# Substitutions in a minibinder against an FCD domain-containing protein

The target is an FCD domain-containing protein from Burkholderiales.

Target sequence: MCDMLRYNQGNRGRTPPMTDASVPARSTLEYVVDSLRQAILSGRLVPGQRLVEADLTRELGVSRGPVRESFRRLSAEGLVESIPNQTTMVKRYSHLEMKELFEVRAALEALAAGRAARRMDEACVRERFLKATQPIWEDHHAMSPAAYFEENRRFHQAIADECGNAKLSDFIGRLQLPMLMFQLGNAIHGEALQESVNEHRLIAQAIVSGDADKSAQLMRDHLIRASEFIDRMPADTFRP

Starting binder sequence: MRLSFSLQLRLGERLVEFLEREAEETGLPMYSKSALERFREYAIEQGDPELERYAYELYRRIFGR

Structure prediction before any mutation:
């Protein structure tokens, strides 16, 4: 009920999702960005791998302008690293960069979890949150690391989306960089994956119960544990 | 001679398949130095010159000088 009122009114400035051939043709720039993003996120282009403009213009059948602009856009998304007057590469995070990102995430996402908990007495907020986080309750025994990382991203964003602070939600979204999660992706499996899912469930329960202090503490502890996990990974996982 | 972008994508799919199996069996991160070293060995065993070149260039680019 609450979601219907919000969806109806909030749809004025947005095109409904299109699932069929009615989707407008992509611009040359969007085509290049989408092609590269898909290749990077699927692992077909590897962290640290060089991207060469000449190869891309030839192989994608486009001019250099869209390619250069795609590099700027993908760099802003944290998927590539472009050094002025130097090569563009698929982003590869250092150990320090990952630790710094988790430190910021722990502070911001703990704040968001506590704020979301205080809003659970609003029926629309509660219903959206429960719907967005529902997948954490499904069976995870056969879940691939890649599927887990997408669920993880969506779980954290659902909390941020309901925190009632649009700037905080925006910053949290920017900190969930796909390449950081992909670079770590295969390391989270088995018991470690199950432990992470159990932590998500505890956080969600604390939020739904309206316990702001517990929600913030559980989220902070969760991200501190994730940060400590990267300390156990081989040093050559990271850019020096 | 550089491998074409399209060929790199096809060889990248073979890399991902290999690394996912290795990660499941070993518990090591997919893009660790040791995992890429094993991929180079695998490429040699396959007797595929394009895969060997891809594996060598990838390793050198990420970990080499």
């Amino acid at each position: 009920m609450c979601d219907m009122l919000r969806y109806n009114q909030g749809n004025r400035g947005r095109t409904p999702p299109m699932t069929d051939a009615s989707v407008p043709a992509r611009s040359t720039l969007e085509y290049v960005v989408d092609s590269l993003r898909q290749a990077i996120l699927s692992g077909r282009l590897v962290p640290g791998q060089r991207l060469v403009e000449a190869d891309l213009t030839r192989e994608l059948g486009v001019s250099r302008g869209p390619v250069r602009e795609s590099f700027r856009r993908l760099s802003a998304e944290g998927l590539v690293e472009s050094i002025p007057n130097q090569t563009t590469m698929v982003k590869r995070y250092s150990h320090l960069e990952m630790k710094e990102l988790f430190e910021v995430r722990a502070a911001l996402e703990a704040l968001a979890a506590g704020r979301a908990a205080r809003r659970m007495d609003e029926a629309c907020v509660r219903e959206r949150f429960l719907k967005a986080t529902q997948p954490i309750w499904e069976d995870h025994h056969a879940m691939s690391p890649a599927a887990y990382f997408e669920e993880n991203r969506r779980f954290h964003q659902a909390i941020a989306d309901e925190c009632g602070n649009a700037k905080l939600s925006d910053f949290i979204g920017r900190l969930q960089l796909p390449m950081l999660m992909f670079q770590l992706g295969n390391a989270i499996h088995g018991e470690a994956l199950q432990e992470s899912v159990n932590e998500h469930r505890l956080i969600a329960q604390a939020i739904v119960s309206g316990d702001a202090d517990k929600s913030a503490q559980l989220m902070r502890d969760h991200l501190i544990r994730a940060s400590e996990f990267i300390d156990r990974m081989p040093a050559d996982t990271f850019r020096p | 001679m550089r491998l074409s972008f399209s060929l790199q994508l096809r060889l990248g799919e073979r890399l991902v398949e290999f690394l996912e199996r290795e990660a499941e069996e070993t518990g090591l991160p997919m893009y660790s130095k040791s995992a890429l070293e094993r991929f180079r060995e695998y490429a040699i065993e396959q007797g595929d010159p394009e895969l060997e070149r891809y594996a060598y260039e990838l390793y050198r680019r990420i970990f080499g000088r």

All structures and binding outcomes described here come from computation, and none has been measured.

## 1. Valine in place of Tyr31

With valine in place of Tyr31, in the loop after the binder's first helix, the mutant performs on a par with the parent in silico. The tyrosine lies against the target's Val46, Pro47 and Phe182 and hydrogen bonds to the backbone of its Gly43. Valine has neither the reach nor the hydroxyl, and only grazes target Val46, Asp236 and Thr237. Binder Met30 picks up the contact with target Phe182, which may offset the loss. Tyr31 stays.

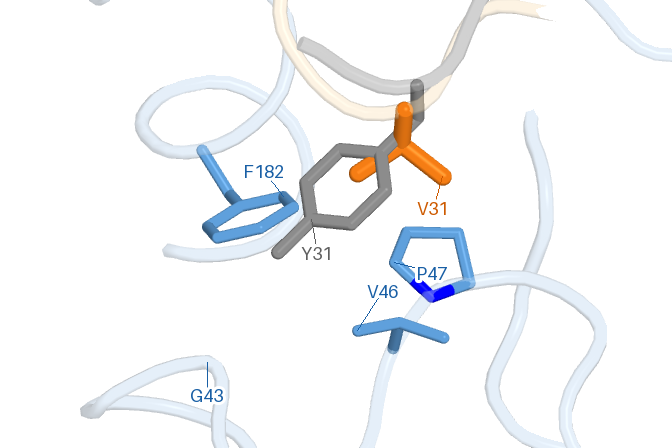
Valine in place of Tyr31 near target Gly43, Val46, Pro47 and Phe182, with the old side chain gray, the new one orange and target residues blue. Dashes in these pictures mark polar contacts in a single prediction; the text counts only contacts that most of the models share.

## 2. Histidine in place of Met30

Histidine in place of Met30, in the same binder loop, leaves predicted affinity essentially unchanged. Methionine rests on target Asn186, with a backbone hydrogen bond between them. Histidine touches both Asn186 and Phe182 of the target, but that bond disappears, as does the one from binder Tyr31 to target Gly43. Added packing may balance the lost polar contacts, and the parent is kept.

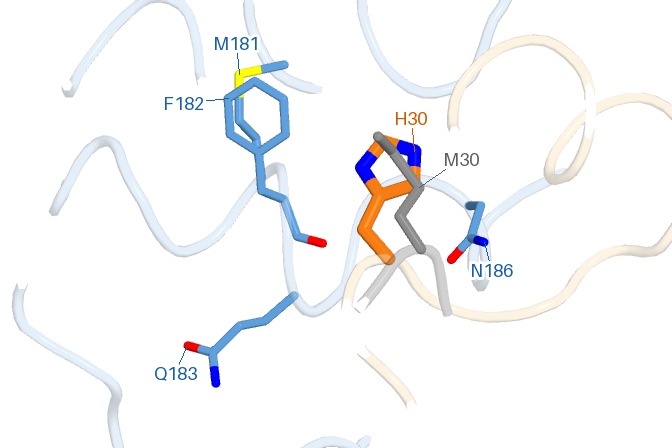
Histidine in place of Met30, beside target Met181, Phe182, Gln183 and Asn186.

## 3. Serine in place of Leu28 and tyrosine in place of Lys33

This mutant has serine in place of Leu28 in the binder's loop and tyrosine in place of Lys33 in its second helix, and it underperforms in silico. In the parent, Leu28 makes a backbone hydrogen bond with target Asn186, while Lys33 makes one with target Asp236 and also leans on it. The mutant cannot be placed reliably on the target, so its contacts are unknown. Neither substitution can be blamed alone, and both are dropped.

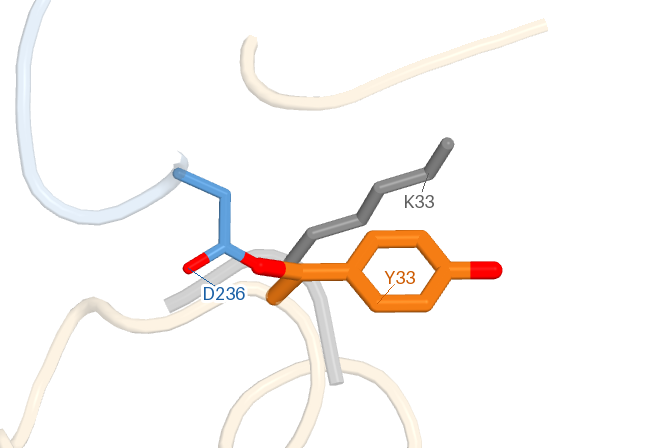
Tyrosine in place of Lys33, with target Asp236.

## 4. Tyrosine in place of Gly12 and glutamine in place of Tyr54

With tyrosine in place of Gly12 in the binder's first helix and glutamine in place of Tyr54 in its third, predicted affinity decreases sharply. Both original residues make only glancing contact, Gly12 with target Gly43 and Arg44, and Tyr54 with target Arg44 and Val46. No dependable binding geometry emerges for the mutant. A large ring may not fit where glycine sat, or losing Tyr54 may loosen the binder, but the pair cannot separate these possibilities. The parent stands.

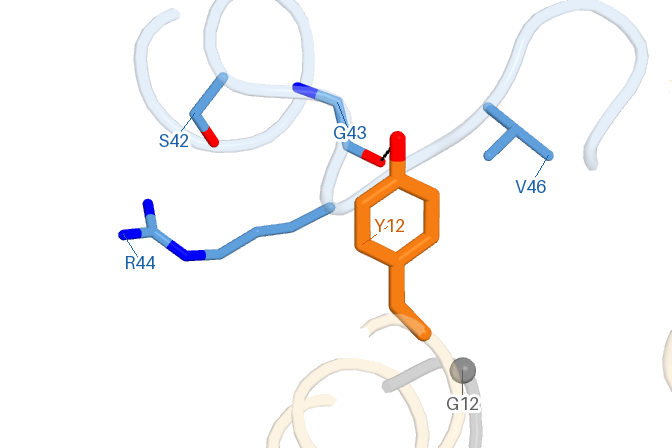
Tyrosine in place of Gly12, near target Ser42, Gly43, Arg44 and Val46.

## 5. Isoleucine in place of Tyr54

On its own, isoleucine in place of Tyr54 makes the binder underperform by a wide margin in silico. The position of the mutant on the target is again uncertain, and the tyrosine's light touch on target Arg44 and Val46 hardly explains so large a loss. Since both mutants lacking this ring fare badly, it may brace the binder's helices in the arrangement that the interface needs. Tyr54 is retained.

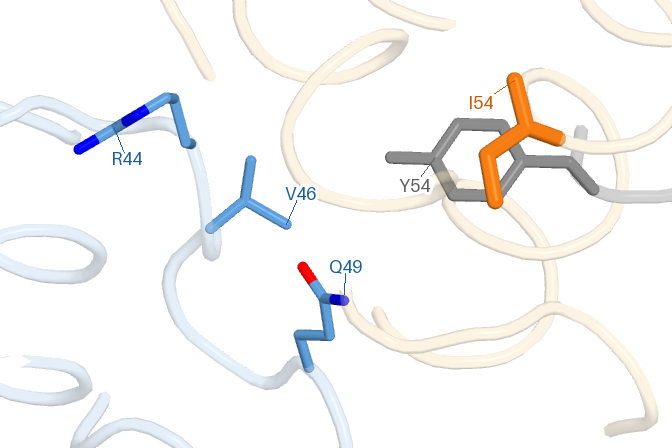
Isoleucine in place of Tyr54, with target Arg44, Val46 and Gln49.

## 6. Leucine in place of Ala23

Leucine in place of Ala23, late in the binder's first helix, increases predicted affinity. Alanine touches target Asn186, whereas leucine extends to the target's Ala187 and His189. The adjoining binder loop adjusts too: Pro29 meets target Ala187, and Met30 forms a hydrogen bond with target Asn186 between the two main chains.

The longer nonpolar side chain probably fills space that a methyl group leaves open. This apparently outweighs losses elsewhere, including the contact of binder Pro29 with target Met233. The mutant becomes the parent.

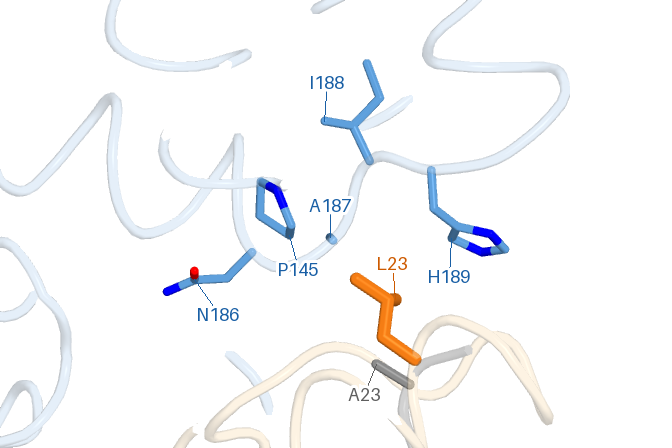
Leucine in place of Ala23, among target Pro145, Asn186, Ala187, Ile188 and His189.

## 7. Glutamine in place of Arg61

Carrying glutamine in place of Arg61 in its third helix, the binder outperforms the parent in silico. The arginine holds its positive charge close to that of target Arg50. Glutamine is neutral, lies along the same target residue and hydrogen bonds to its backbone, so a repulsion seems to be exchanged for an attraction. Binder Ile62 also settles against target Arg92, and binder Phe5 gains a backbone hydrogen bond with target Glu59. Gln61 is carried forward.

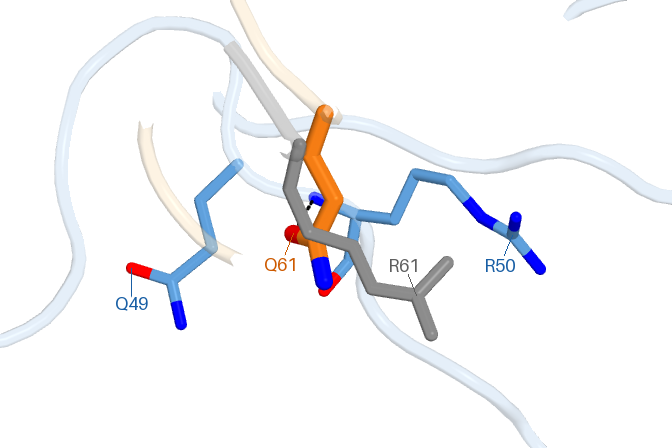
Glutamine in place of Arg61, beside target Gln49 and Arg50.

## 8. Phenylalanine in place of Leu15

Phenylalanine in place of Leu15, in the binder's first helix, makes no appreciable difference to predicted affinity. The ring sits against target Val46, which leucine scarcely reaches. However, binder Glu13 loses its salt bridge to target Arg44, and binder Tyr31 its hydrogen bond to target Gly43. The gains and losses may cancel, and the substitution is not adopted.

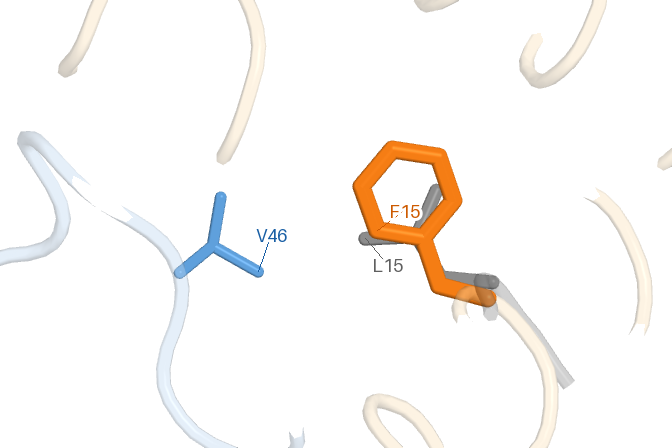
Phenylalanine in place of Leu15, with target Val46.

## 9. Methionine in place of Leu9

With methionine in place of Leu9 in the binder's first helix, predicted affinity holds about level. Leucine contacts target Leu45. The more flexible methionine keeps that contact and spreads to the target's Ala39 and Arg44, adding a backbone hydrogen bond with the latter. Meanwhile, binder Leu58 parts from target Gln49, and binder Lys33 loses its main-chain bond to target Asp236. A broader local footprint brings no net benefit, so Leu9 stays.

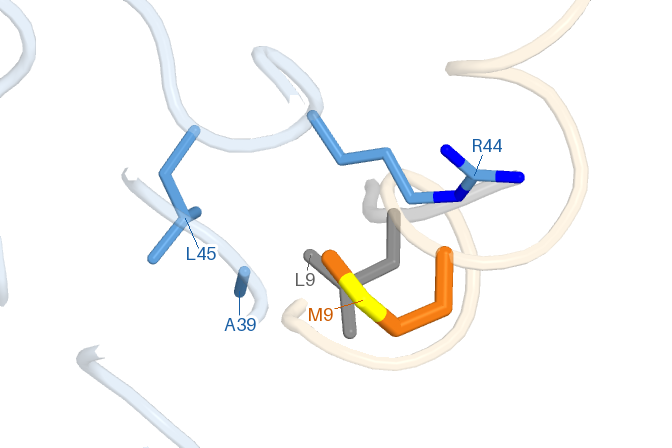
Methionine in place of Leu9, near target Ala39, Arg44 and Leu45.

## 10. Serine in place of Lys33

Serine in place of Lys33, at the start of the binder's second helix, outperforms the parent in silico. Lysine might look like the natural partner for target Asp236, but it offers only packing and a main-chain hydrogen bond, without a salt bridge. Serine preserves the packing and a backbone bond, and adds a side-chain hydrogen bond. Its short hydroxyl is plausibly better placed for an aspartate held so near the binder's backbone. Binder Met30 also reaches target Pro145, and Ser33 joins the parent.

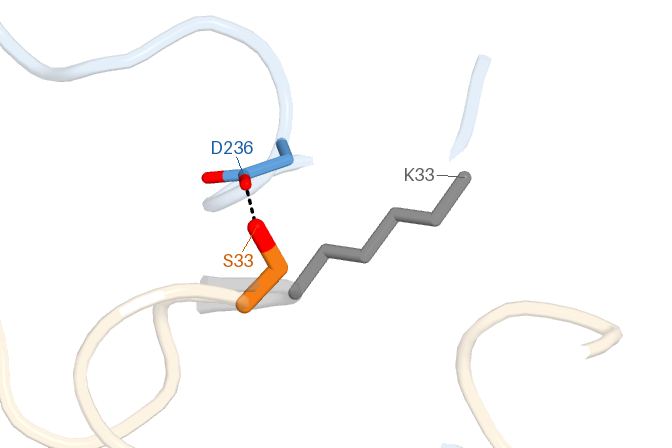
Serine in place of Lys33, with target Asp236.

## 11. Tyrosine in place of Leu15 and alanine in place of Val16

When the binder's first helix takes tyrosine in place of Leu15 and alanine in place of Val16, predicted affinity increases. Tyrosine turns a marginal contact with target Val46 into a substantial one. Alanine gives up valine's packing against target Gly43 and just brushes that residue and its neighbor Ser42. Binder Ser32 meets target Pro234, although several contacts go, including the salt bridge from binder Glu13 to target Arg44.

Phenylalanine at position 15 also reaches target Val46 without improving the prediction, so a ring alone is probably insufficient. The hydroxyl, the smaller neighbor or their combination could be responsible. Both substitutions are kept.

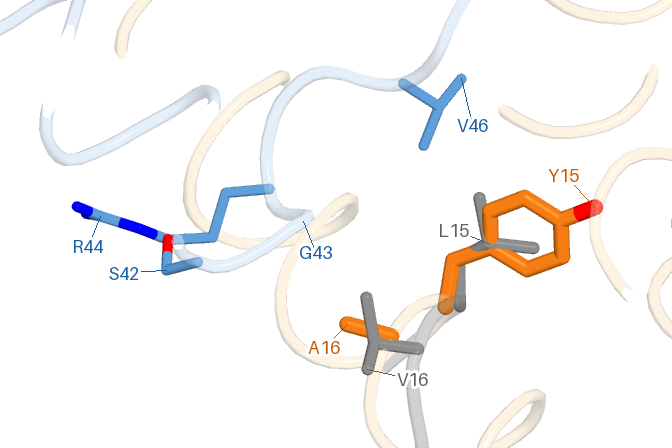
Tyrosine in place of Leu15 and alanine in place of Val16, near target Ser42, Gly43, Arg44 and Val46.

## 12. Alanine in place of Pro29

Alanine in place of Pro29, in the binder's loop, decreases predicted affinity. The proline ring rests on target Pro234, while alanine leaves it and only skims target Asn186 and Ala187. Other loop contacts rearrange: binder Met30 trades target Asn186 for Ala187 and Pro234, and binder Ser32 loses target Pro234. Proline likely supplies both a nonpolar surface and the stiffness that positions its neighbors. The parent keeps it.

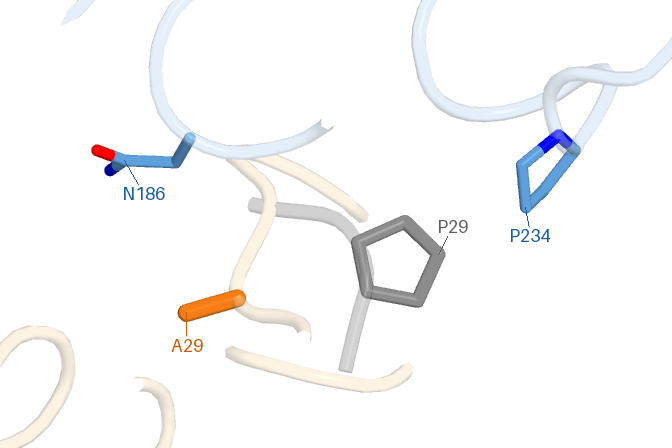
Alanine in place of Pro29, with target Asn186 and Pro234.

## 13. Tyrosine in place of Leu58

The mutant with tyrosine in place of Leu58, in the binder's third helix, underperforms heavily in silico. Leucine nestles against target Val46 and Gln49. Tyrosine still touches Val46 and hydrogen bonds to the backbone of target Pro47, but no longer lies against Gln49. The new bond evidently does not compensate, perhaps because a long, flat ring fits poorly in a space suited to a branched aliphatic group. The substitution is discarded.

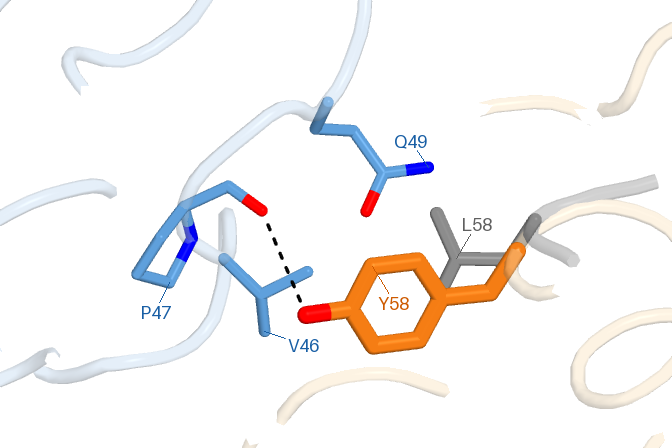
Tyrosine in place of Leu58, beside target Val46, Pro47 and Gln49.

## 14. Leucine in place of Ser33

With leucine in place of Ser33 in the binder's second helix, predicted affinity decreases. The backbone hydrogen bond to target Asp236 survives, but the side-chain bond cannot, leaving a hydrocarbon against the aspartate. That supports a role for the serine hydroxyl. More distant changes may contribute as well, since binder Phe5 and Ile62 lose their backbone bonds with target Glu59 and Arg92, respectively. Ser33 remains.

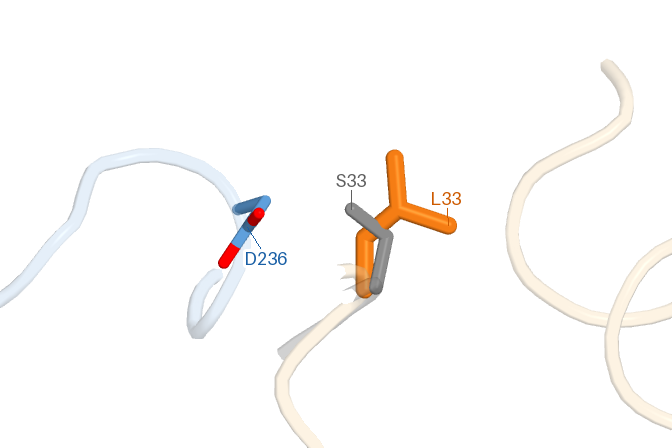
Leucine in place of Ser33, with target Asp236.

## 15. Valine in place of Arg53

Valine in place of Arg53, in the binder's third helix, roughly matches the parent in silico. Neither side chain engages the target consistently, which probably explains the indifference. Binder Arg60 comes near the similarly charged target Arg50, with no evident net cost. The parent is unchanged.

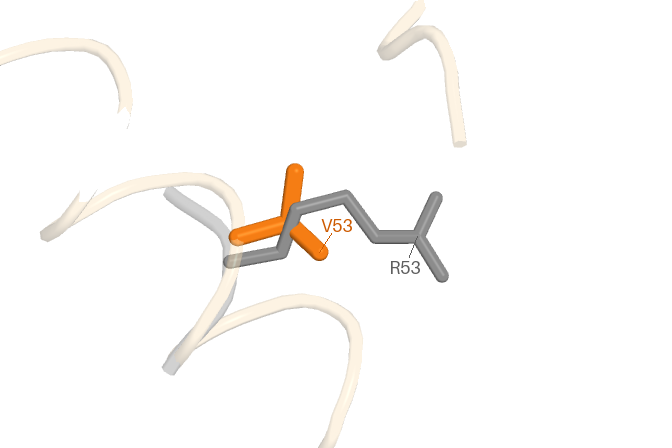
Valine in place of Arg53, with no target residue near enough to be drawn.

## 16. Histidine in place of Leu58

Histidine in place of Leu58 in the binder brings a large decrease in predicted affinity. Histidine touches target Gln49 and hydrogen bonds to it, but gives up leucine's contact with target Val46. Binder Ser32 also loses target Pro234, as it does in the Tyr58 mutant. Both polar rings gain a hydrogen bond at the expense of part of leucine's packing, which suggests that shape and nonpolar character matter most here. Leu58 stays.

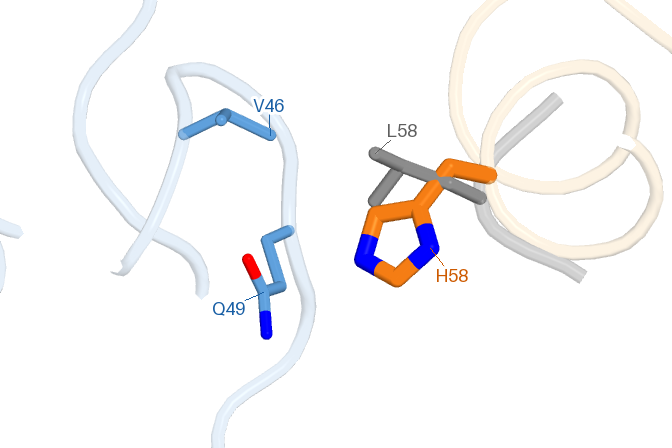
Histidine in place of Leu58, near target Val46 and Gln49.

## The final design and what the target favors

The best design is the mutant from step 11, which carries Tyr15, Ala16, Leu23, Ser33 and Gln61. It far outperforms the starting binder in silico, and its interface is predicted with confidence.

Final binder sequence: MRLSFSLQLRLGERYAEFLERELEETGLPMYSSSALERFREYAIEQGDPELERYAYELYRQIFGR

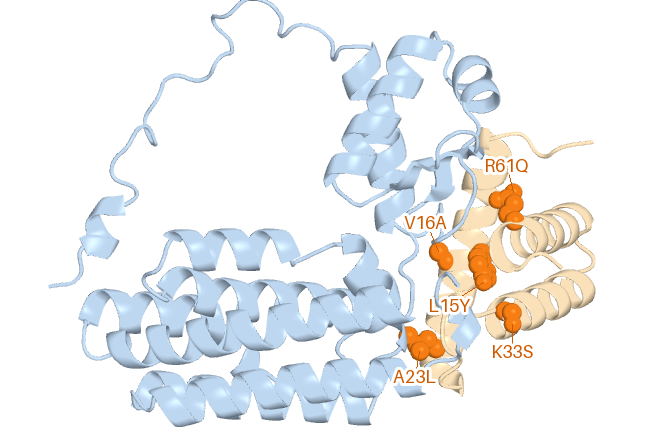
The whole final complex, with the target pale blue, the binder pale orange and side chains that differ from the start as orange spheres.

The predictions favor a binder that covers the target loop around Val46 with aliphatic and aromatic side chains. Binder Tyr15, Tyr31 and Leu58 converge on that valine, and binder Ile62 lies against target Gly48 and Arg92. Leucine is strongly preferred to either ring tried at position 58, whereas position 31 tolerates valine in the starting design. Tyr15 is favored together with a small Ala16.

Nearby, binder Phe5 and Leu9 cover the nonpolar patch around target Leu45, flanked by polar links from binder Arg2, Ser6 and Gln8 to target Asp55, Glu59 and Gln49, respectively. Of these positions only 9 is tested, and it accepts methionine.

Elsewhere on the binder, the predictions favor leucine over alanine at 23 to reach target His189, and proline at 29 against target Pro234. They prefer a small hydrogen bond donor at 33 for target Asp236, and a neutral amide at 61 beside target Arg50. They argue against a positive charge at 61, a bulky nonpolar residue at 33 and polar rings at 58, and against replacing binder Tyr54, however little of the target it touches.